The target was an HMA domain-containing protein from Desulfovibrionaceae: MATLKVSGMKSPDCAATISNVVKTADGVEVVNVNYATGEVTYGPTECVDPEIIAEMIKDAGYEPEEN

The starting binder was a 122-residue nanobody: EVQLVESGGGVVQPGGSLRLSCAASGFKVRISVMYWYRQAAGIERELIASIVNESNIDYVDSVKGRFTISRDNSENTMYLQMNSLRAEDTGLYYCARIVFSANSPDGGYLYWGQGTLVTVSS

Modelled complex:
């Protein structure tokens, strides 16, 4: 599992949108989004490029924060 | 701005092949869920192929084994390879992209190209 922080989430609807987007990434099976903290957790990560996840979130209109 | 431009349609004989292209701008095909639809005269648009990612590609039964969806990320283009074409494949072919949104009852909105005409006729 990996976690990144995303700004711009203002409601549970934003969290649902981000969850649906991240679930389409090849190799991702589980996504949890906390709209209050902005944390997006996804996995498994063995075959997942985290840069692609960040790009997907940015394409959806939210700003991923890098560690 | 988001644009989808289909090309590659034409007139072919039954049993022939065509490759359709969907050139995308304003978004990356690599990270997008995309579809091919077709519309015959007098009928609603019909979903024929979908690509969620490289491990999740689906086709309707009527085209399965004959049509192949693919993407070229360096050209930002999606393709539909159509083999063993039949008269019933005649129609206007559209590519589409979903933009996910919680405001849509289907989880997103579809954005369409203008279509490219495929005619299968002897």

The site was a mostly helical surface of the target, with D13 through D26 on one side and I52, E55, M56 and D59 on the other. Numbering runs sequentially along each chain and follows no antibody scheme. All the structures and outcomes here came from a computational model, so they are plausible predictions that no experiment has checked.

From the binder's CDR1, R30 lay against target I52, I31 against E55, M56 and D59, and V33 against T24. From CDR2, V52 also met T24, while N53 and S55 hydrogen bonded to the T24 backbone and to the loop residue D26, respectively. CDR3 supplied a salt bridge from R97 to target D59, laid F100 across N20, V21 and T24, and reached D13 and T17 with A102. Each variant was compared with the best design up to that point, which I call the template.

The first variant made S104A in CDR3, where the serine had no lasting contact with the target. It ranked about level with the starting design, which remained the template. The alanine found no partner either, although binder A102 picked up packing against target C14. The hydroxyl apparently mattered little.

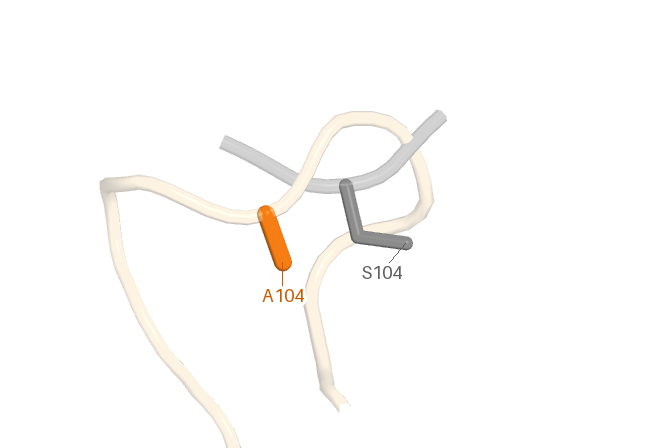
S104A, with no target residue near enough to draw; in the close-ups the old side chain is gray, the new one orange and target residues blue. Throughout, dashed lines are the polar contacts of just the one model drawn; only those that persist from model to model count as bonds in the text.

Next came N53Y and S55L in CDR2. Binder N53 had bonded to the backbone of target T24 and rested against D26, and S55 had bonded to D26. The pair ranked far lower, and the model could not place the nanobody with confidence. Two small hydrogen-bonding groups had become bulky, largely hydrophobic ones beside a carboxylate, which was probably a poor match, though either substitution could have been responsible.

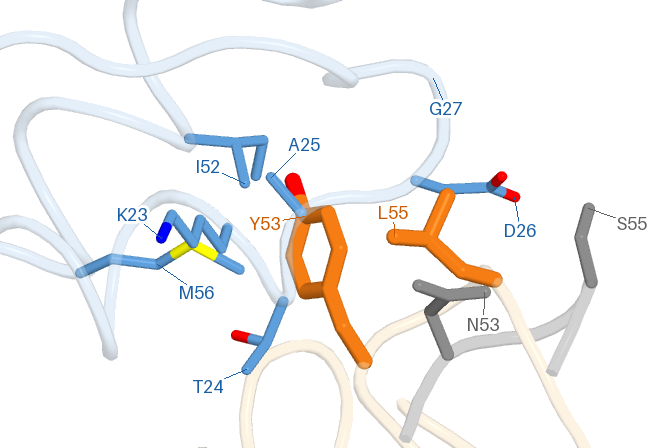
N53Y and S55L overlaid on the template pose, near target T24, A25 and D26.

K28R in CDR1 was paired with G108S in CDR3. The lysine had only grazed target E55, and the glycine had no consistent contact. This variant ranked higher and became the template. R28 still just brushed E55 and S108 engaged nothing, so the contacts did not explain the gain. Serine may have restrained a flexible stretch of backbone, but its effect was not separated from that of the arginine.

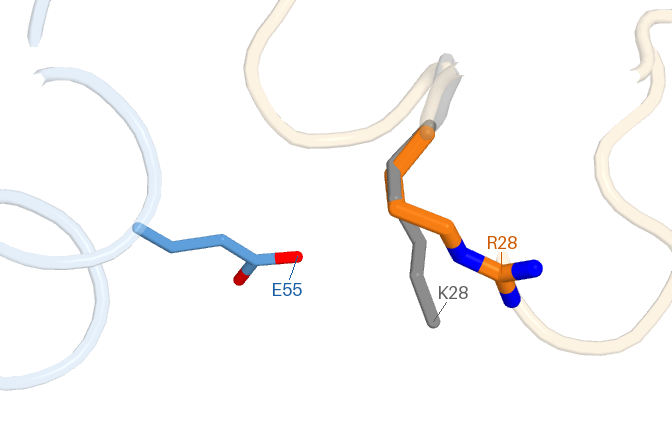
K28R beside target E55.

E54K and S101L changed two binder residues at the rim, which had lightly touched target D26 and T17, respectively. The result ranked far below the template, with no reliable binding pose. Replacing an acid with a base near an aspartate looks attractive on paper, but any benefit was lost here. The charge reversal may have disturbed CDR2, or leucine may have been too bulky for its place in CDR3.

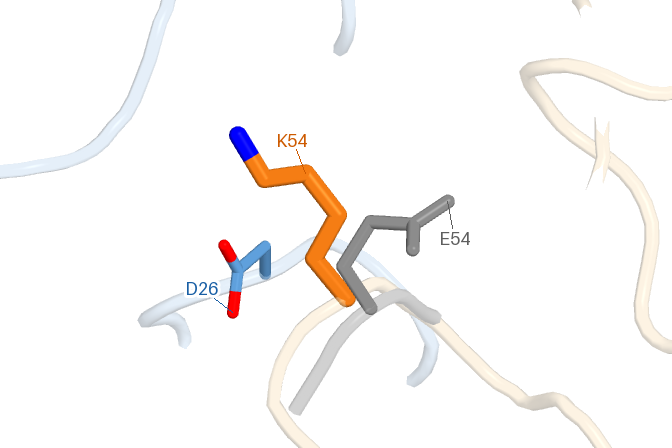
E54K beside target D26.

Two CDR1 residues were then changed together, F27S and V33S. Binder F27 had skimmed target D59, while V33 had packed against T24. The ranking fell a long way, and no convincing complex emerged. Serine would offer the threonine's methyl group less nonpolar surface than valine did, and removing the aromatic ring might have loosened CDR1 itself.

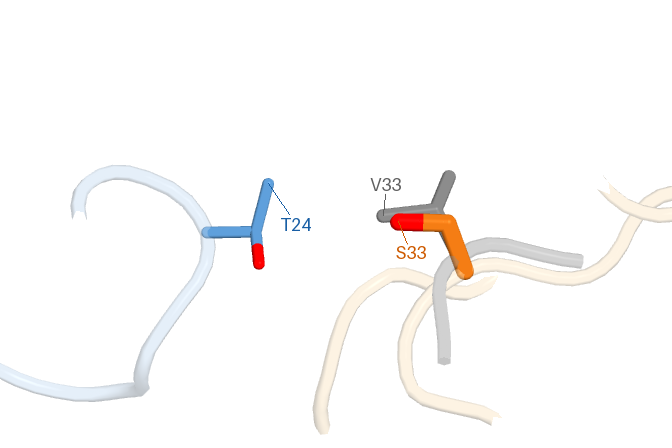
V33S overlaid on the template pose, with target T24.

S101Q was tried alone, at the CDR3 serine that made glancing contact with target T17. It ranked lower. The glutamine touched T17 just as faintly, so its extra length bought nothing. The contacts gave no reason for the loss, though a small residue may have suited the loop's shape better, right between the interface residues F100 and A102.

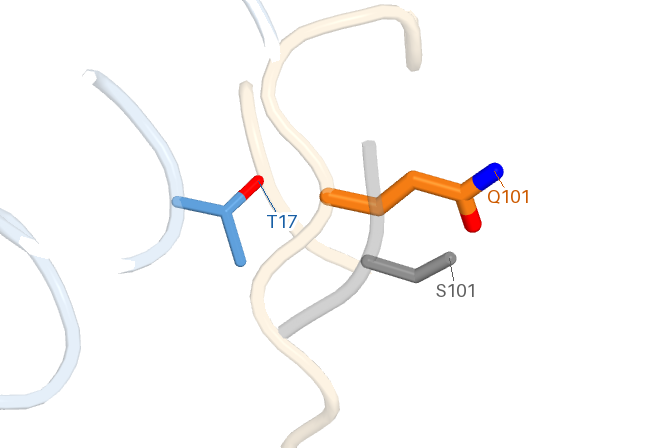
S101Q beside target T17.

F100L replaced the binder ring that lay over target N20, V21 and T24. This single substitution ranked far lower and left the docking uncertain. Leucine kept the hydrophobic character, so the likely requirement was size and shape: a broad, flat ring can cover neighboring turns of a helix in a way that a shorter, branched side chain cannot.

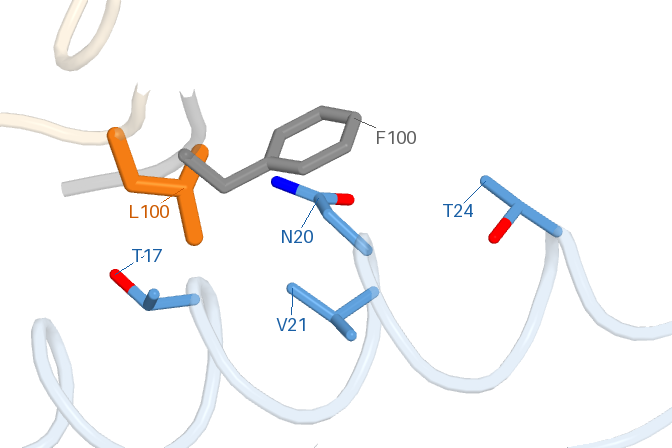
F100L overlaid on the template pose, with target T17, N20, V21 and T24.

Another variant combined I31Y and S55M. In the template, binder I31 nestled among target I52, E55, M56 and D59, and S55 hydrogen bonded to D26. The combination ranked much lower, and the model found no dependable arrangement of the two chains. Tyrosine may have been too large for the isoleucine's niche, and methionine lacked the serine's hydroxyl; the two effects could not be told apart.

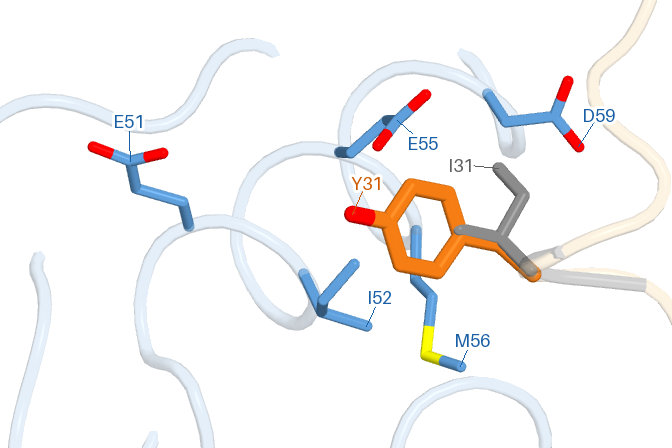
I31Y overlaid on the template pose, among target I52, E55, M56 and D59.

S32A removed a hydroxyl from a CDR1 residue that had no stable contact with the target. The variant ranked higher, and A32 was carried forward. The alanine made no regular contact either, so the benefit was presumably indirect. Sitting between binder I31 and V33, it may have favored a loop conformation that presented those side chains well.

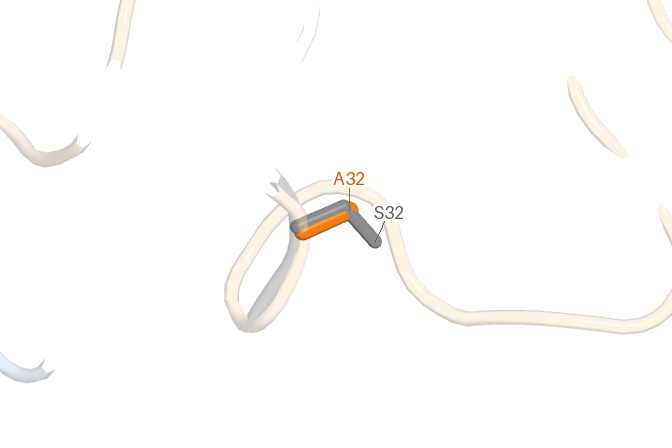
S32A, with no target residue within drawing distance.

I31H and N53H put histidines at two binder positions, the isoleucine that packed around target M56 and the asparagine that bonded to the T24 backbone. They ranked far lower than the new template, without a trustworthy pose. A polar ring was probably a poor substitute for aliphatic packing at position 31, and at 53 it may have misplaced the hydrogen-bond donor.

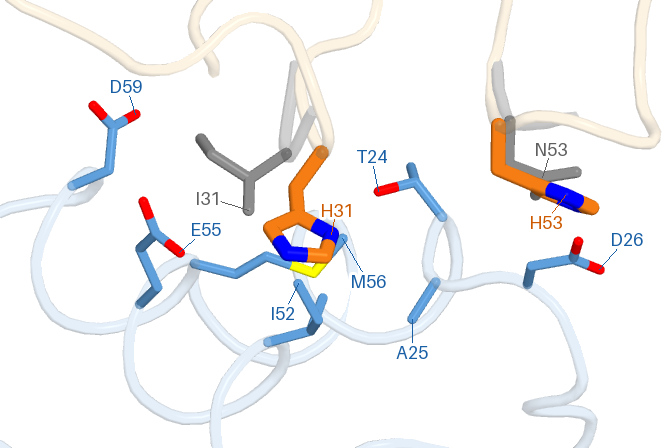
I31H and N53H overlaid on the template pose, with target residues including T24, D26, I52 and M56.

R28F came with S101M. Binder R28 by now packed against target E55, while S101 still only grazed T17. This variant also ranked far lower, and its binding mode was unresolved. Phenylalanine removed a positive charge next to an acidic residue. Methionine, like leucine and glutamine before it, enlarged position 101, which fitted a preference for something small there without proving it.

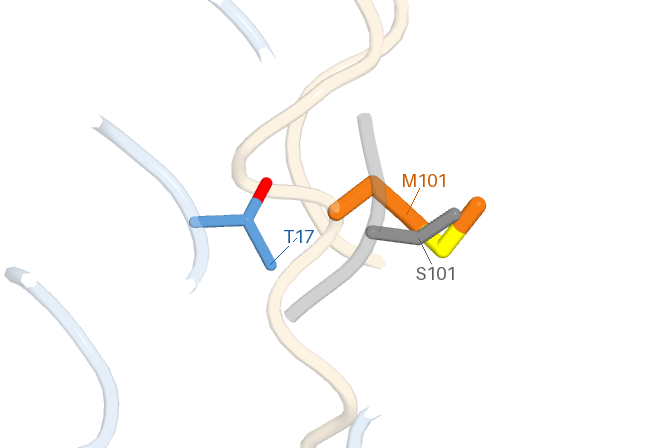
S101M overlaid on the template pose, with target T17.

N53H was then combined with R97K, altering both the binder's hydrogen bond to target T24 and its salt bridge to D59. The ranking was far lower, and the nanobody had no well-defined position on the target. Lysine preserved the charge but lacked arginine's reach and its flat array of donors. That may have mattered, but with the histidine present I could not assign the loss to it.

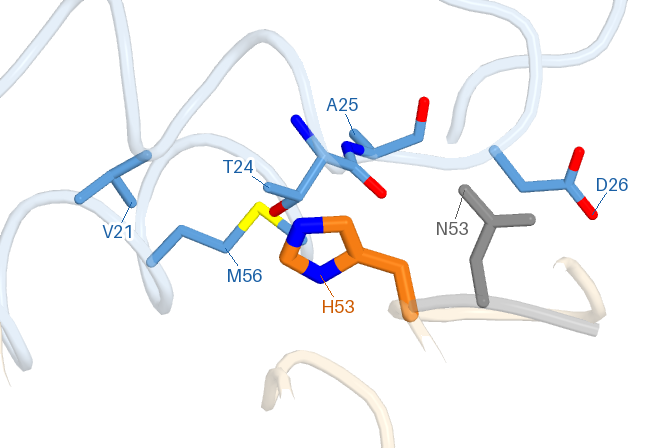
N53H overlaid on the template pose, with target V21, T24, A25, D26 and M56.

R28K and N53L followed, changing the arginine that leaned on target E55 and the asparagine that met T24 and D26. Together they ranked far below the template and gave no credible pose. Lysine at 28 had been compatible with docking in the starting design, so suspicion fell mainly on leucine, which is close to asparagine in size but has no side-chain donor for a backbone carbonyl.

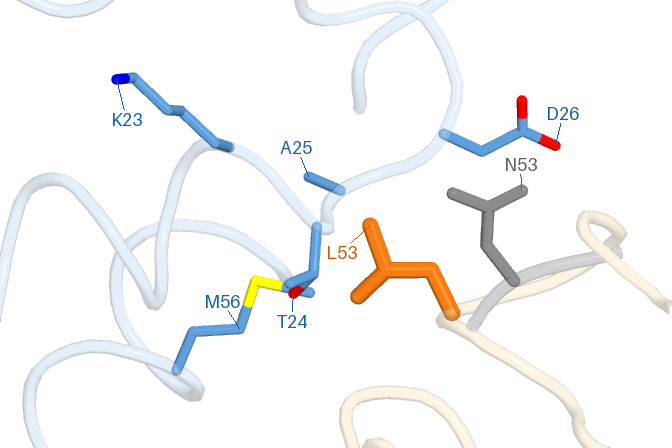
N53L overlaid on the template pose, near target T24, A25 and D26.

I31M and S101H were made together. Binder I31 had contacted target I52, E55, M56 and D59, and S101 had scarcely reached T17. The variant ranked much lower, with no complex the model could settle on. Flexible methionine may have fitted less snugly than the compact, branched isoleucine, but a larger residue at 101 was an equally reasonable suspect.

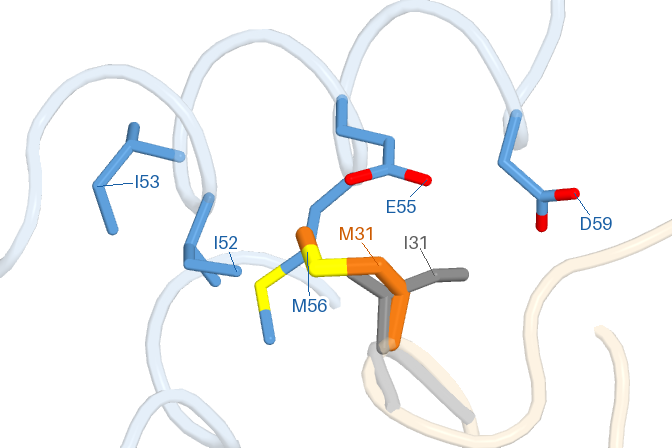
I31M overlaid on the template pose, among target I52, E55, M56 and D59.

R97N, on its own, replaced the CDR3 arginine that paired with target D59. It ranked far lower, and confidence in the pose was lost. Asparagine is neutral and much shorter, so it could not reproduce the salt bridge, which suggested that this charge pair was one of the anchors of the modelled interface.

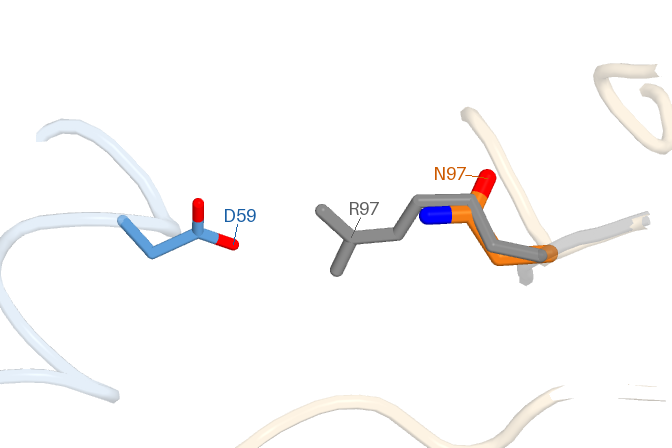
R97N overlaid on the template pose, with target D59.

I98L was combined with a repeat of S104A, at two CDR3 positions that had no persistent contact with the target. The pair ranked higher, and both entered the template. Neither new side chain engaged the target, so any explanation, such as better internal packing of CDR3, remained a guess. The earlier neutral result for S104A pointed toward the leucine or the combination, but the template had changed since then and I98L was never tried alone.

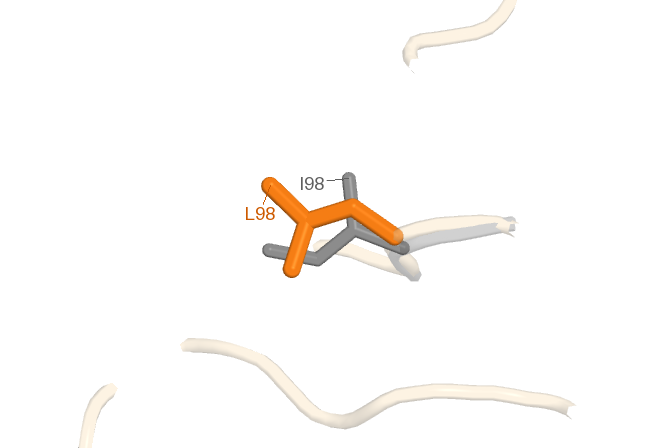
I98L, with no target residue close enough to show.

N53H was then made by itself, at the binder asparagine that bonded to the target T24 backbone and packed against D26. It ranked far lower. The histidine still lay against D26, but the hydrogen bond was gone, and added packing between binder R28 and target E55 did not compensate. This was the clearest sign that the backbone bond mattered, and it suggested that H53 alone could have accounted for the two earlier losses that included it.

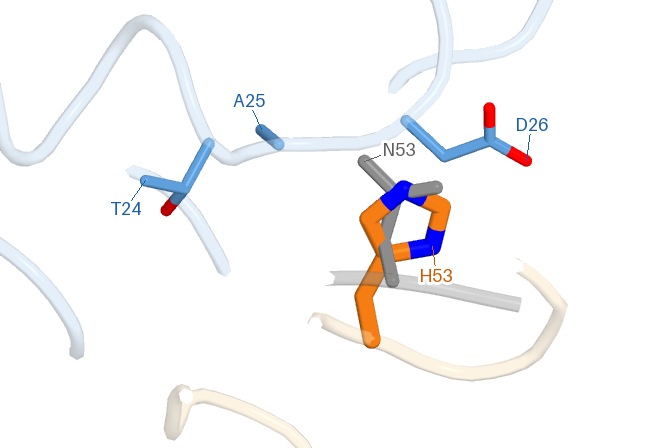
N53H with target T24, A25 and D26.

V52I added one carbon to the CDR2 valine that rested on target T24. The ranking was essentially unchanged, and the template kept its valine. The binder's new isoleucine packed against the same threonine, and binder R28 formed a salt bridge with target E55. There seemed to be room for a slightly larger aliphatic group, but no reward for it.

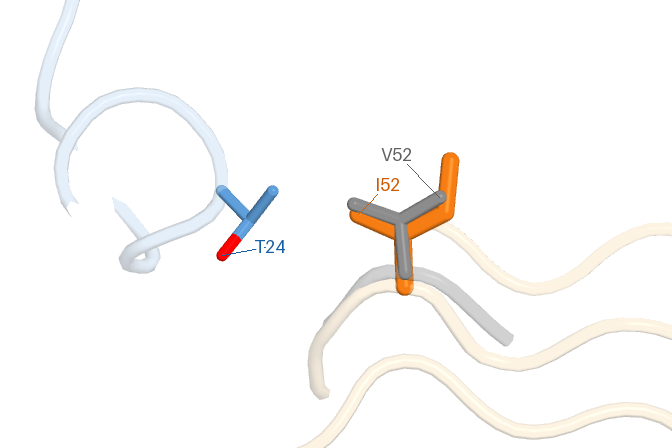
Binder V52I beside target T24.

The best design overall carried K28R, S32A, I98L, S104A and G108S: EVQLVESGGGVVQPGGSLRLSCAASGFRVRIAVMYWYRQAAGIERELIASIVNESNIDYVDSVKGRFTISRDNSENTMYLQMNSLRAEDTGLYYCARLVFSANAPDGSYLYWGQGTLVTVSS

It ranked far higher than the starting nanobody, and its interface was predicted with moderate confidence. The original contacts all survived. In addition, binder R30 formed a salt bridge with target E55, I31 extended its packing to target I52, and A102 reached C14. None of the five substituted residues was itself among the main contacts.

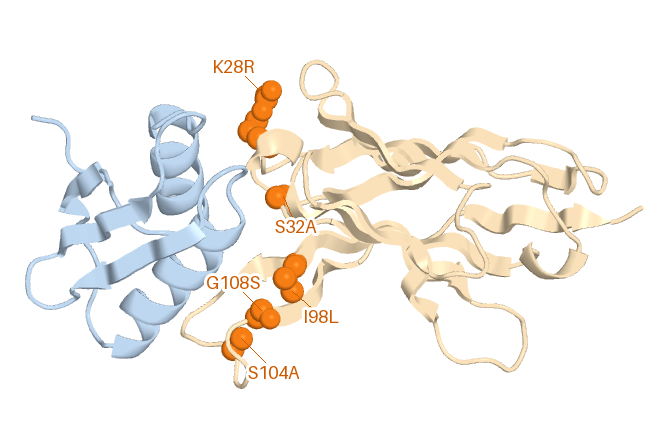
The whole final complex, with the target pale blue, the binder pale orange and side chains that differ from the start as orange spheres.

For this target, the predictions favored keeping a close-fitting set of contacts intact. Single substitutions made the strongest case for three binder residues: an aromatic F100 over target N20, V21 and T24, a long, positive R97 against D59, and the N53 amide bonded to the T24 backbone. Paired substitutions gave less direct support to a branched, hydrophobic I31 on the helix bearing M56, a nonpolar V33 against T24, and the S55 hydroxyl at D26. Binder position 52 accepted valine or isoleucine, while R30 and A102 contributed contacts but were never varied.

The changes to avoid, by these predictions, were trading the small polar CDR2 residues for bulky or greasy ones, shrinking F100, removing the charge at 97 and enlarging S101. Even substitutions that looked conservative could be costly at the central contacts. What the model favored was modest change beside those contacts in CDR1 and CDR3, probably because it helped the loops present the side chains that already suited the target.